# Side-chain replacements in a minibinder against a DsrE family protein

An aspartate stands out on one helix of the target, a DsrE family protein from a Xanthomonadales bacterium, placing a negative charge beside methionine, alanine and aromatic side chains. A 65-residue minibinder meets this largely helical site with its first two helices.

Target sequence: MKALIFVTENHLSANVQWQYDRVMALLSYDYDVSLVFMNEGVSQLQSKMWNILGLMEVNQVYVFESGNELNTRLEYEVITISEIKELIAQVDIVI

Starting binder sequence: SEQEEKFEKLLEKIEELKEYGKKNPEEAVELLLELARAWARVLGSPKAAKRLIEIAEEVLKEVNS

Predicted starting complex, target first:
């Protein structure tokens, strides 16, 4: 099963913690998880909250419209709107 | 049940994580606690969450001994 998650809010939002917990649940079920960080959510890559994804072998981390190089230990790819549309078409669930 | 099967598969991966935890115990404990929270809050299994917390305690005991 393939899941695509959009992280759009900063780390102070209560929705981020629930979204993170849902991502951990998906990973527990061996889902193929992709994450797109955009809007205020891009700042979350500069925190260590998502660093644990490396331990769960998550390597599909994308950033949309980042203006600056991000200080993060995660490897990420900059992604375009057309590539996002392709990801949406390929996955079984979008969150 | 499917949930029990998924948890048992997760426990097999966690045995590998215990070996990793000897080098990176804080990260291993963080992962175990984050998984435990997801199992309790999202998957509705406090029993599974408790087991994951017990494994995190085992990792901590090895570091602090």
């Amino acid at each position: 099963m393939k899941a695509l998650i959009f992280v759009t809010e900063n780390h102070l939002s209560a929705n981020v913690q629930w979204q993170y917990d849902r991502v951990m649940a998906l990973l527990s079920y061996d889902y193929d998880v992709s994450l797109v960080f955009m809007n205020e959510g891009v700042s979350q890559l500069q925190s260590k909250m998502w660093n644990i994804l490396g331990l769960m072998e998550v390597n599909q981390v994308y950033v949309f419209e980042s203006g600056n190089e991000l200080n993060t230990r995660l490897e990420y790819e900059v992604i375009t709107i057309s590539e996002i549309k392709e990801l949406i078409a390929q996955v079984d669930i979008v969150i | 049940s499917e949930q029990e099967e998924k948890f048992e598969k997760l426990l097999e991966k966690i045995e590998e994580l215990k070996e990793y935890g000897k080098k990176n115990p804080e990260e291993a404990v963080e992962l175990l606690l984050e998984l435990a929270r997801a199992w309790a809050r999202v998957l509705g299994s406090p029993k599974a969450a408790k087991r994951l917390i017990e494994i995190a305690e085992e990792v901590l005991k090895e570091v602090n001994s």

All structures and all gains or losses in binding are computed, and none has been checked by experiment. Each design is built on and compared with the best one so far, called the template.

## L31M and W39I

Replacing L31 with methionine and W39 with isoleucine gives a large predicted loss. In the template, binder L31 rests against target I52, L55 and M56, while W39 hydrogen-bonds to target S28 and lies against Y29. The design has no reliable bound model, and the effects of the two helix 2 replacements cannot be separated.

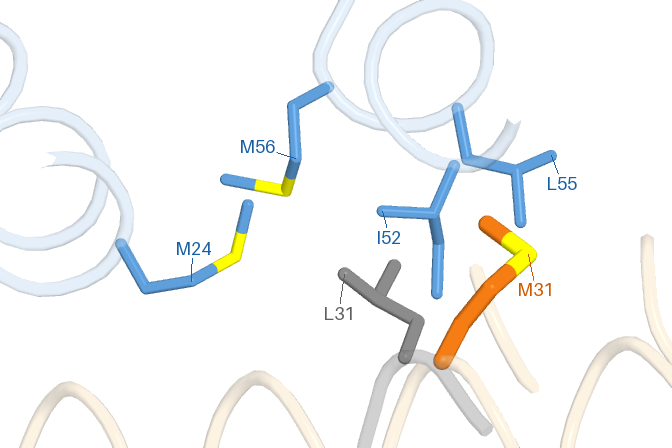
L31M is overlaid on the template's pose near target M24, I52, L55 and M56, with the old side chain gray, the new one orange and target residues blue. Throughout, dashed lines are the polar contacts of just the one model drawn; some don't hold up in repeat predictions, and the text doesn't count them.

## K6M

K6M, in helix 1, brings a large predicted loss on its own. The lysine lies against target Y29, and with methionine the binder can no longer be placed with confidence. Methionine is similar in length but lacks the charged amine, which suggests that the amine matters.

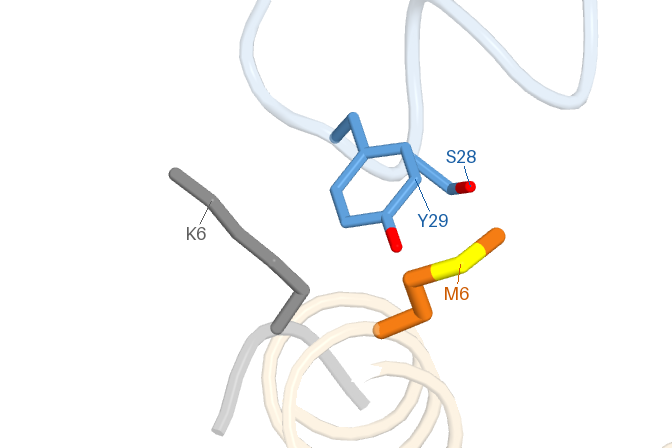
K6M is shown with target S28 and Y29.

## E34R

A large predicted gain follows from E34R in helix 2. The glutamate touches target Y20 but sits close to the like charge of target D21. Arginine keeps the Y20 contact, hydrogen-bonds to target Q17 and reaches M24 and I52. Relief of repulsion and the added contacts probably both contribute, and this design becomes the template.

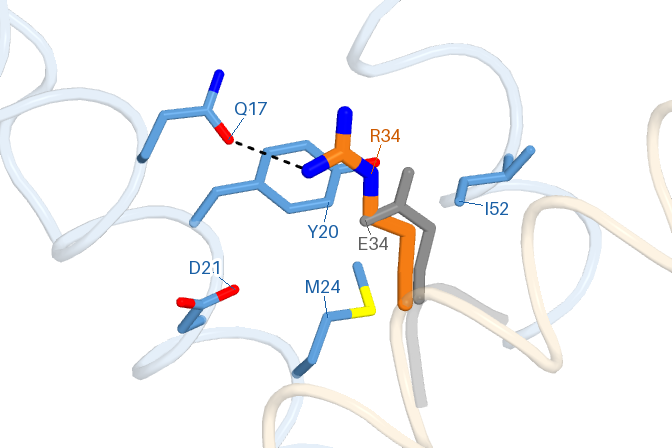
E34R is shown with target Q17, Y20, D21, M24 and I52.

## L17I

L17I, in helix 1, yields a predicted gain and is carried forward. Leucine contacts target L55, whereas isoleucine only grazes M56, so the local contacts do not explain the result. Elsewhere, binder K13 switches its salt bridge from target D30 to E57, binder E27 reaches target I52, and binder L31 gains a contact with target M24 as R34 loses it. A small shift in how the binder sits may be responsible.

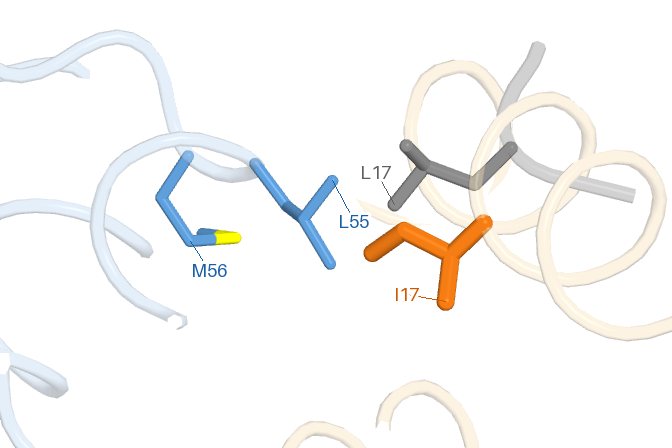
L17I is shown with target L55 and M56.

## Y20F and R41W

Together, the binder replacements Y20F and R41W produce a predicted loss. Phenylalanine still meets target L55 but lacks the hydroxyl that hydrogen-bonds to R73. In helix 2, R41 touches target W18 and forms a salt bridge with D21, whereas tryptophan finds no lasting partner. Binder A38 also loses contact with D21. Either replacement could account for the result, and neither is kept.

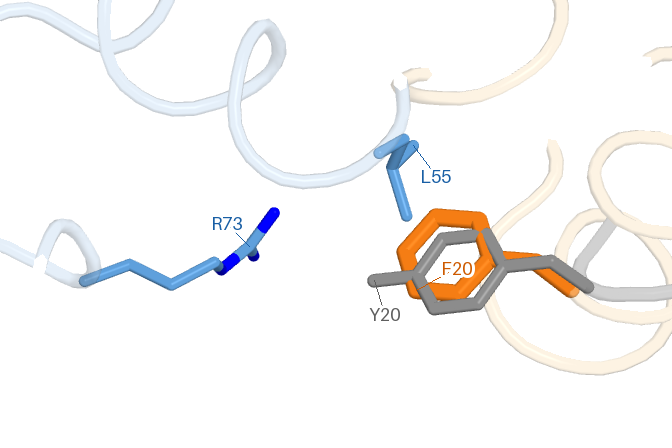
Binder Y20F is shown with target L55 and R73.

## Q3T

Q3T, near the start of helix 1, leads to a predicted loss. Glutamine only brushes target Y29 and threonine hydrogen-bonds to it, but binder E27 comes away from target I52. The cause is unclear, and an added hydrogen bond evidently need not improve a design.

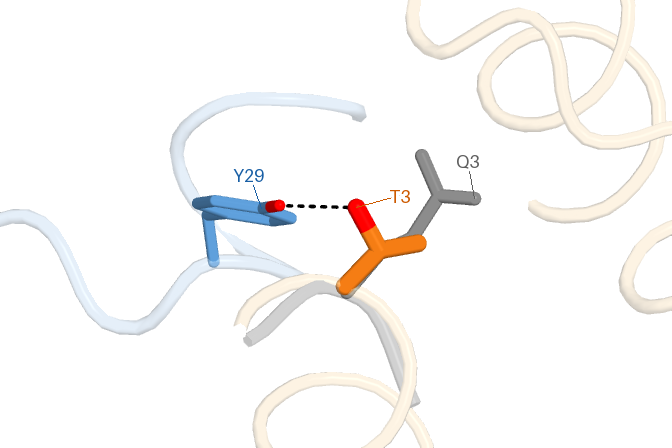
Q3T is shown with target Y29.

## R41W and L43T

Pairing R41W with L43T results in a large predicted loss. In the template, binder R41 engages target W18 and D21, and L43 covers target A25 and Y29. No dependable bound arrangement emerges for the design. Losing a charge pair and shortening a nonpolar side chain could each be costly, but neither replacement is tested alone.

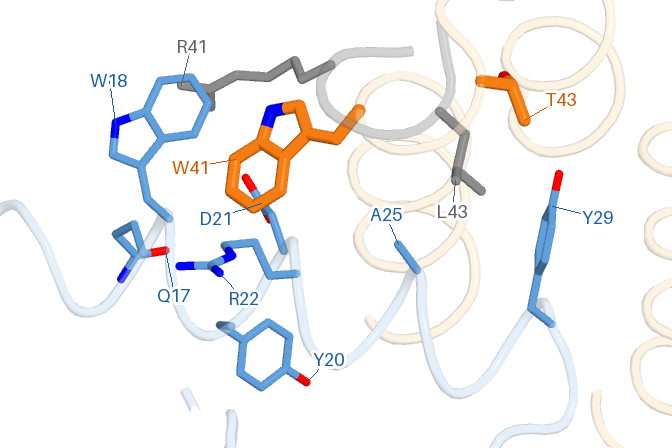
R41W and L43T are overlaid on the template's pose near target W18, D21, A25 and Y29.

## Y20L and E30D

The design with Y20L and E30D shows a large predicted loss. Leucine at binder position 20 gives up the hydrogen bond to target R73 and scarcely reaches L55. In helix 2, the shorter D30 loses the contact that E30 makes with target I52. Binder E27, L31 and R34 also lose their links to target I52, M24 and Q17, respectively, suggesting a wider loosening.

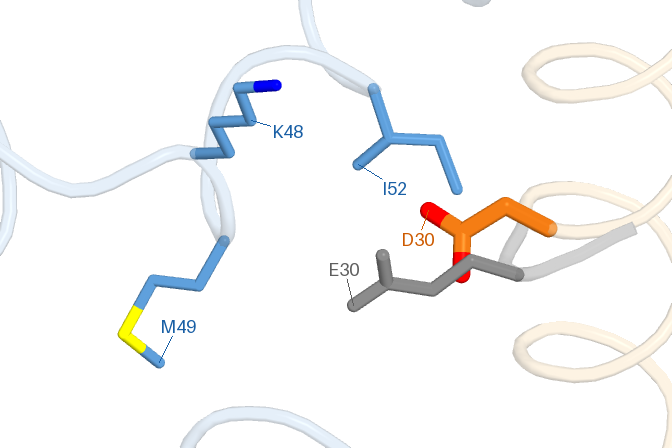
E30D is shown with target K48, M49 and I52.

## K6L and W39F

K6L combined with W39F causes a large predicted loss. The template's K6 lies against target Y29 and hydrogen-bonds to its backbone, while W39 hydrogen-bonds to target S28. Neither new side chain can donate such a bond. That is a plausible cause, although the modelled complex is too uncertain to show it.

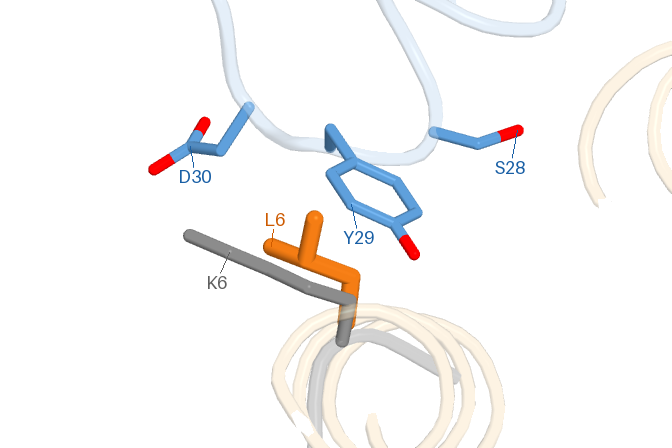
K6L is overlaid on the template's pose near target S28, Y29 and D30.

## E27D

E27D, in helix 2, leaves predicted binding essentially unchanged. Aspartate preserves the contact with target I52 and the salt bridge to R73, and adds a bridge to K48. The extra pairing brings no evident benefit, and the template retains E27.

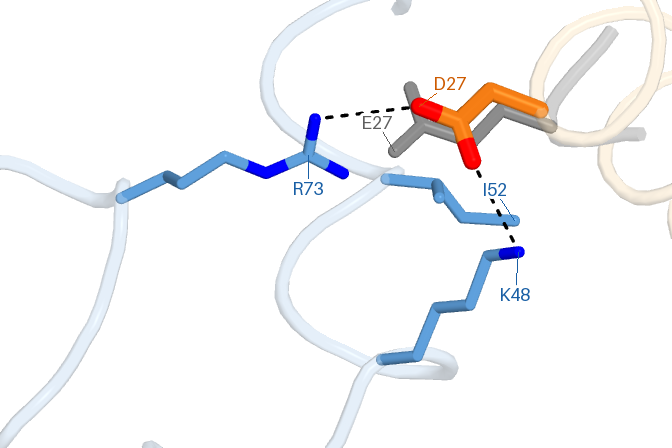
E27D is shown with target K48, I52 and R73.

## A38V

With A38V in helix 2, the outcome is a predicted loss. Both side chains sit against target D21, M24 and A25. With valine, however, binder R34 loses its hydrogen bond to target Q17, R37 no longer presses against D21, and E27 leaves target I52. The branched side chain may hold the helix slightly off the target.

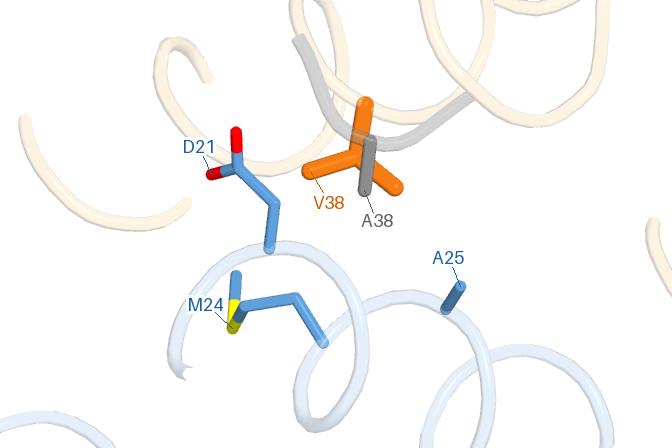
A38V is shown with target D21, M24 and A25.

## K6L and L10H

A large predicted loss accompanies K6L and L10H in helix 1. In the template, K6 holds target Y29 and L10 rests on target S28. The design cannot be positioned reliably. The earlier K6M result suggests that removing the lysine could suffice, so the effect of histidine remains unknown.

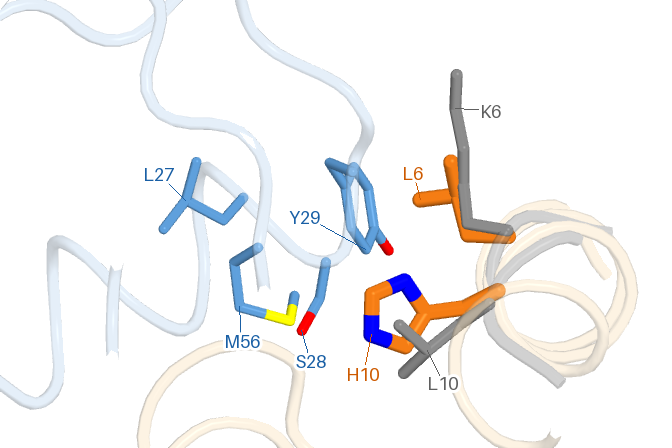
L10H and K6L are overlaid on the template's pose near target L27, S28, Y29 and M56.

## Y20Q and A28M

Binder Y20Q and A28M together give a predicted gain, and both enter the template. Glutamine abandons the tyrosine's contacts with target L55 and R73. Methionine in helix 2 just reaches L55, where alanine has no stable contact.

Around them, binder I17 settles on target L55 and R34 on target M24 and I52, while L31 leaves M24. Target E57 loses both its salt bridge with binder K13 and its unfavorable closeness to binder E16. The gain may arise from this rearrangement, and it cannot be assigned to either replacement.

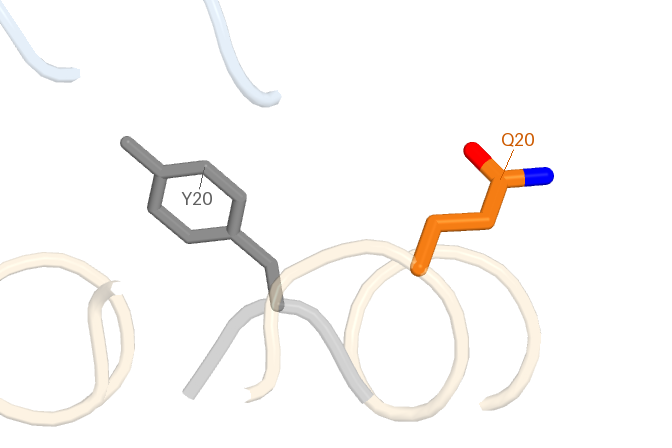
Binder Y20Q is shown with the old binder overlaid on the new pose and no target residue near enough to draw.

## E27F

E27F incurs a predicted loss. Phenylalanine keeps the contact with target I52 and adds N51, but it cannot form the salt bridge to R73. Binder R37 also stops resting against target Q17. The added nonpolar surface apparently does not make up for the missing charge.

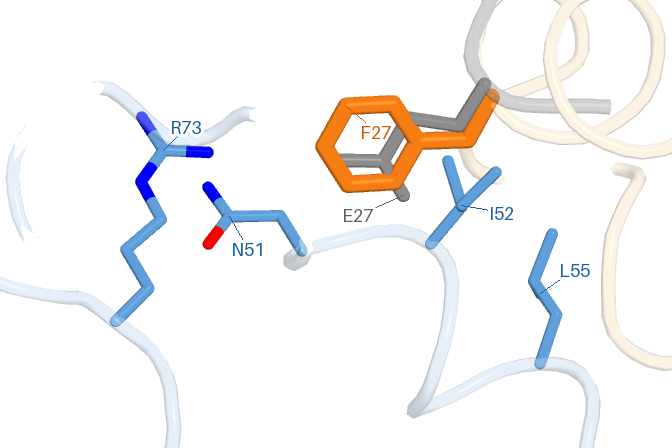
E27F is shown with target N51, I52, L55 and R73.

## E27D with Q20 and M28 present

On the current template, E27D makes no appreciable predicted difference and is not adopted. Aspartate maintains the contacts with target I52 and R73. Binder R37 loses its packing against target Q17, as it does with E27F, which points to the salt bridge as the likelier reason the two designs differ.

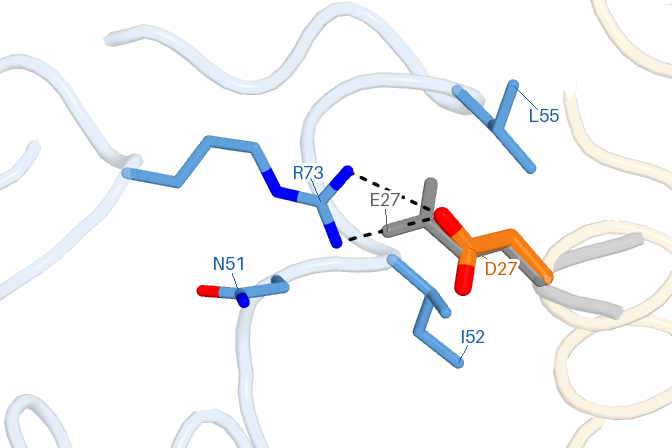
E27D is shown with target N51, I52, L55 and R73.

## Q3K

Predicted binding stays about level with Q3K. Lysine, like glutamine, only skims target Y29, which gains a contact with binder E2 and loses one with W39. Position 3 appears peripheral, and the template keeps its glutamine.

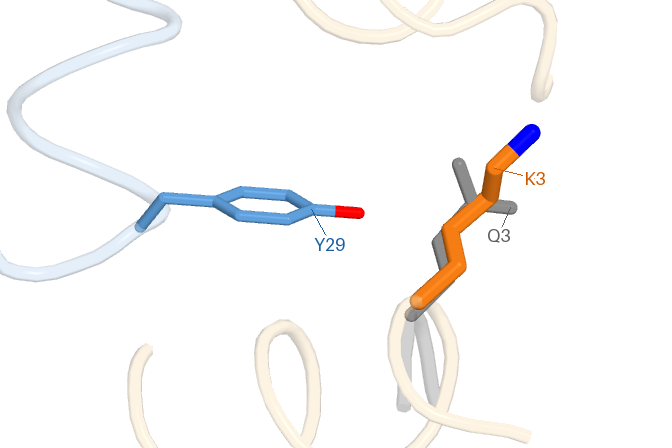
Q3K is shown with target Y29.

## K6Y and I17E

K6Y with I17E, both in helix 1, gives a large predicted loss. The template's K6 and I17 contact target Y29 and L55, respectively, and the design yields no trustworthy complex. It both removes the lysine and puts a charge beside a nonpolar target residue, and either could be responsible.

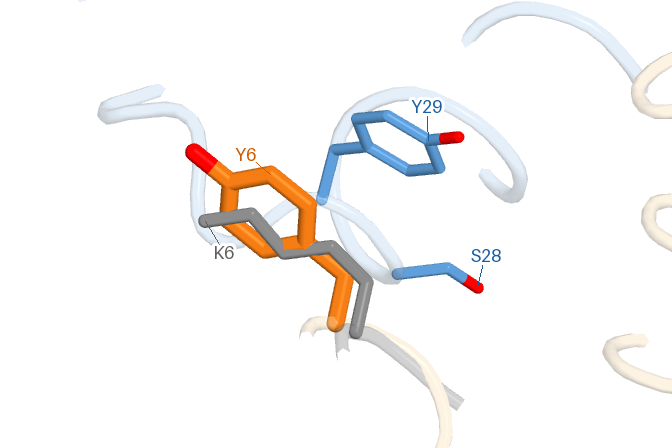
K6Y is shown with target S28 and Y29.

## L17I, Y20Q, A28M and E34R combined

The best design overall carries L17I, Y20Q, A28M and E34R. It shows a large predicted gain over the starting binder, and its interface is modelled with confidence.

Final binder sequence: SEQEEKFEKLLEKIEEIKEQGKKNPEEMVELLLRLARAWARVLGSPKAAKRLIEIAEEVLKEVNS

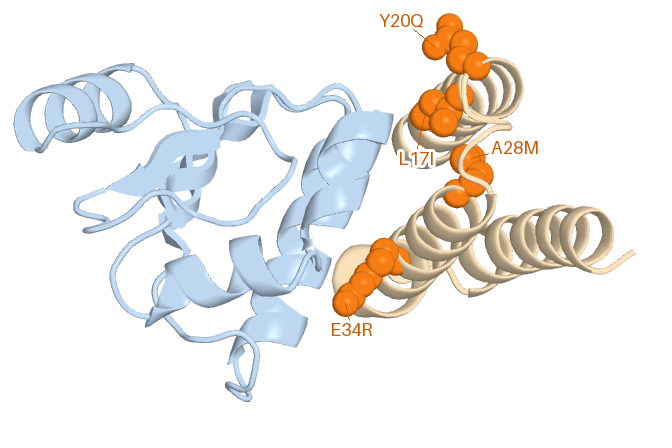
The whole final complex is shown with the target pale blue, the binder pale orange and side chains that differ from the start as orange spheres.

## What the target wants from a binder

Near target Q17 and D21, the predictions favor positive, hydrogen-bonding side chains on helix 2. Arginine in place of glutamate at binder position 34 is the clearest single improvement, and R37 pairs with D21. Binder position 27 suits an acid, either glutamate or aspartate, facing target R73.

Nonpolar side chains carry the middle of the modelled interface. Binder I17 and L31 cover the patch formed by target I52, L55 and M56, while L35, A38, V42 and L43 line the target helix bearing M24 and A25. At position 38, small alanine is favored over valine.

Beside target S28 and Y29, the predictions favor keeping binder K6, since every design that replaces it shows a large predicted loss. Binder L10, W39 and L43 also seem worth keeping, although they are changed only alongside other residues. The predictions argue against an acid near target D21, extra bulk at binder position 38, and exchanging the charges at positions 6 and 27 for nonpolar side chains.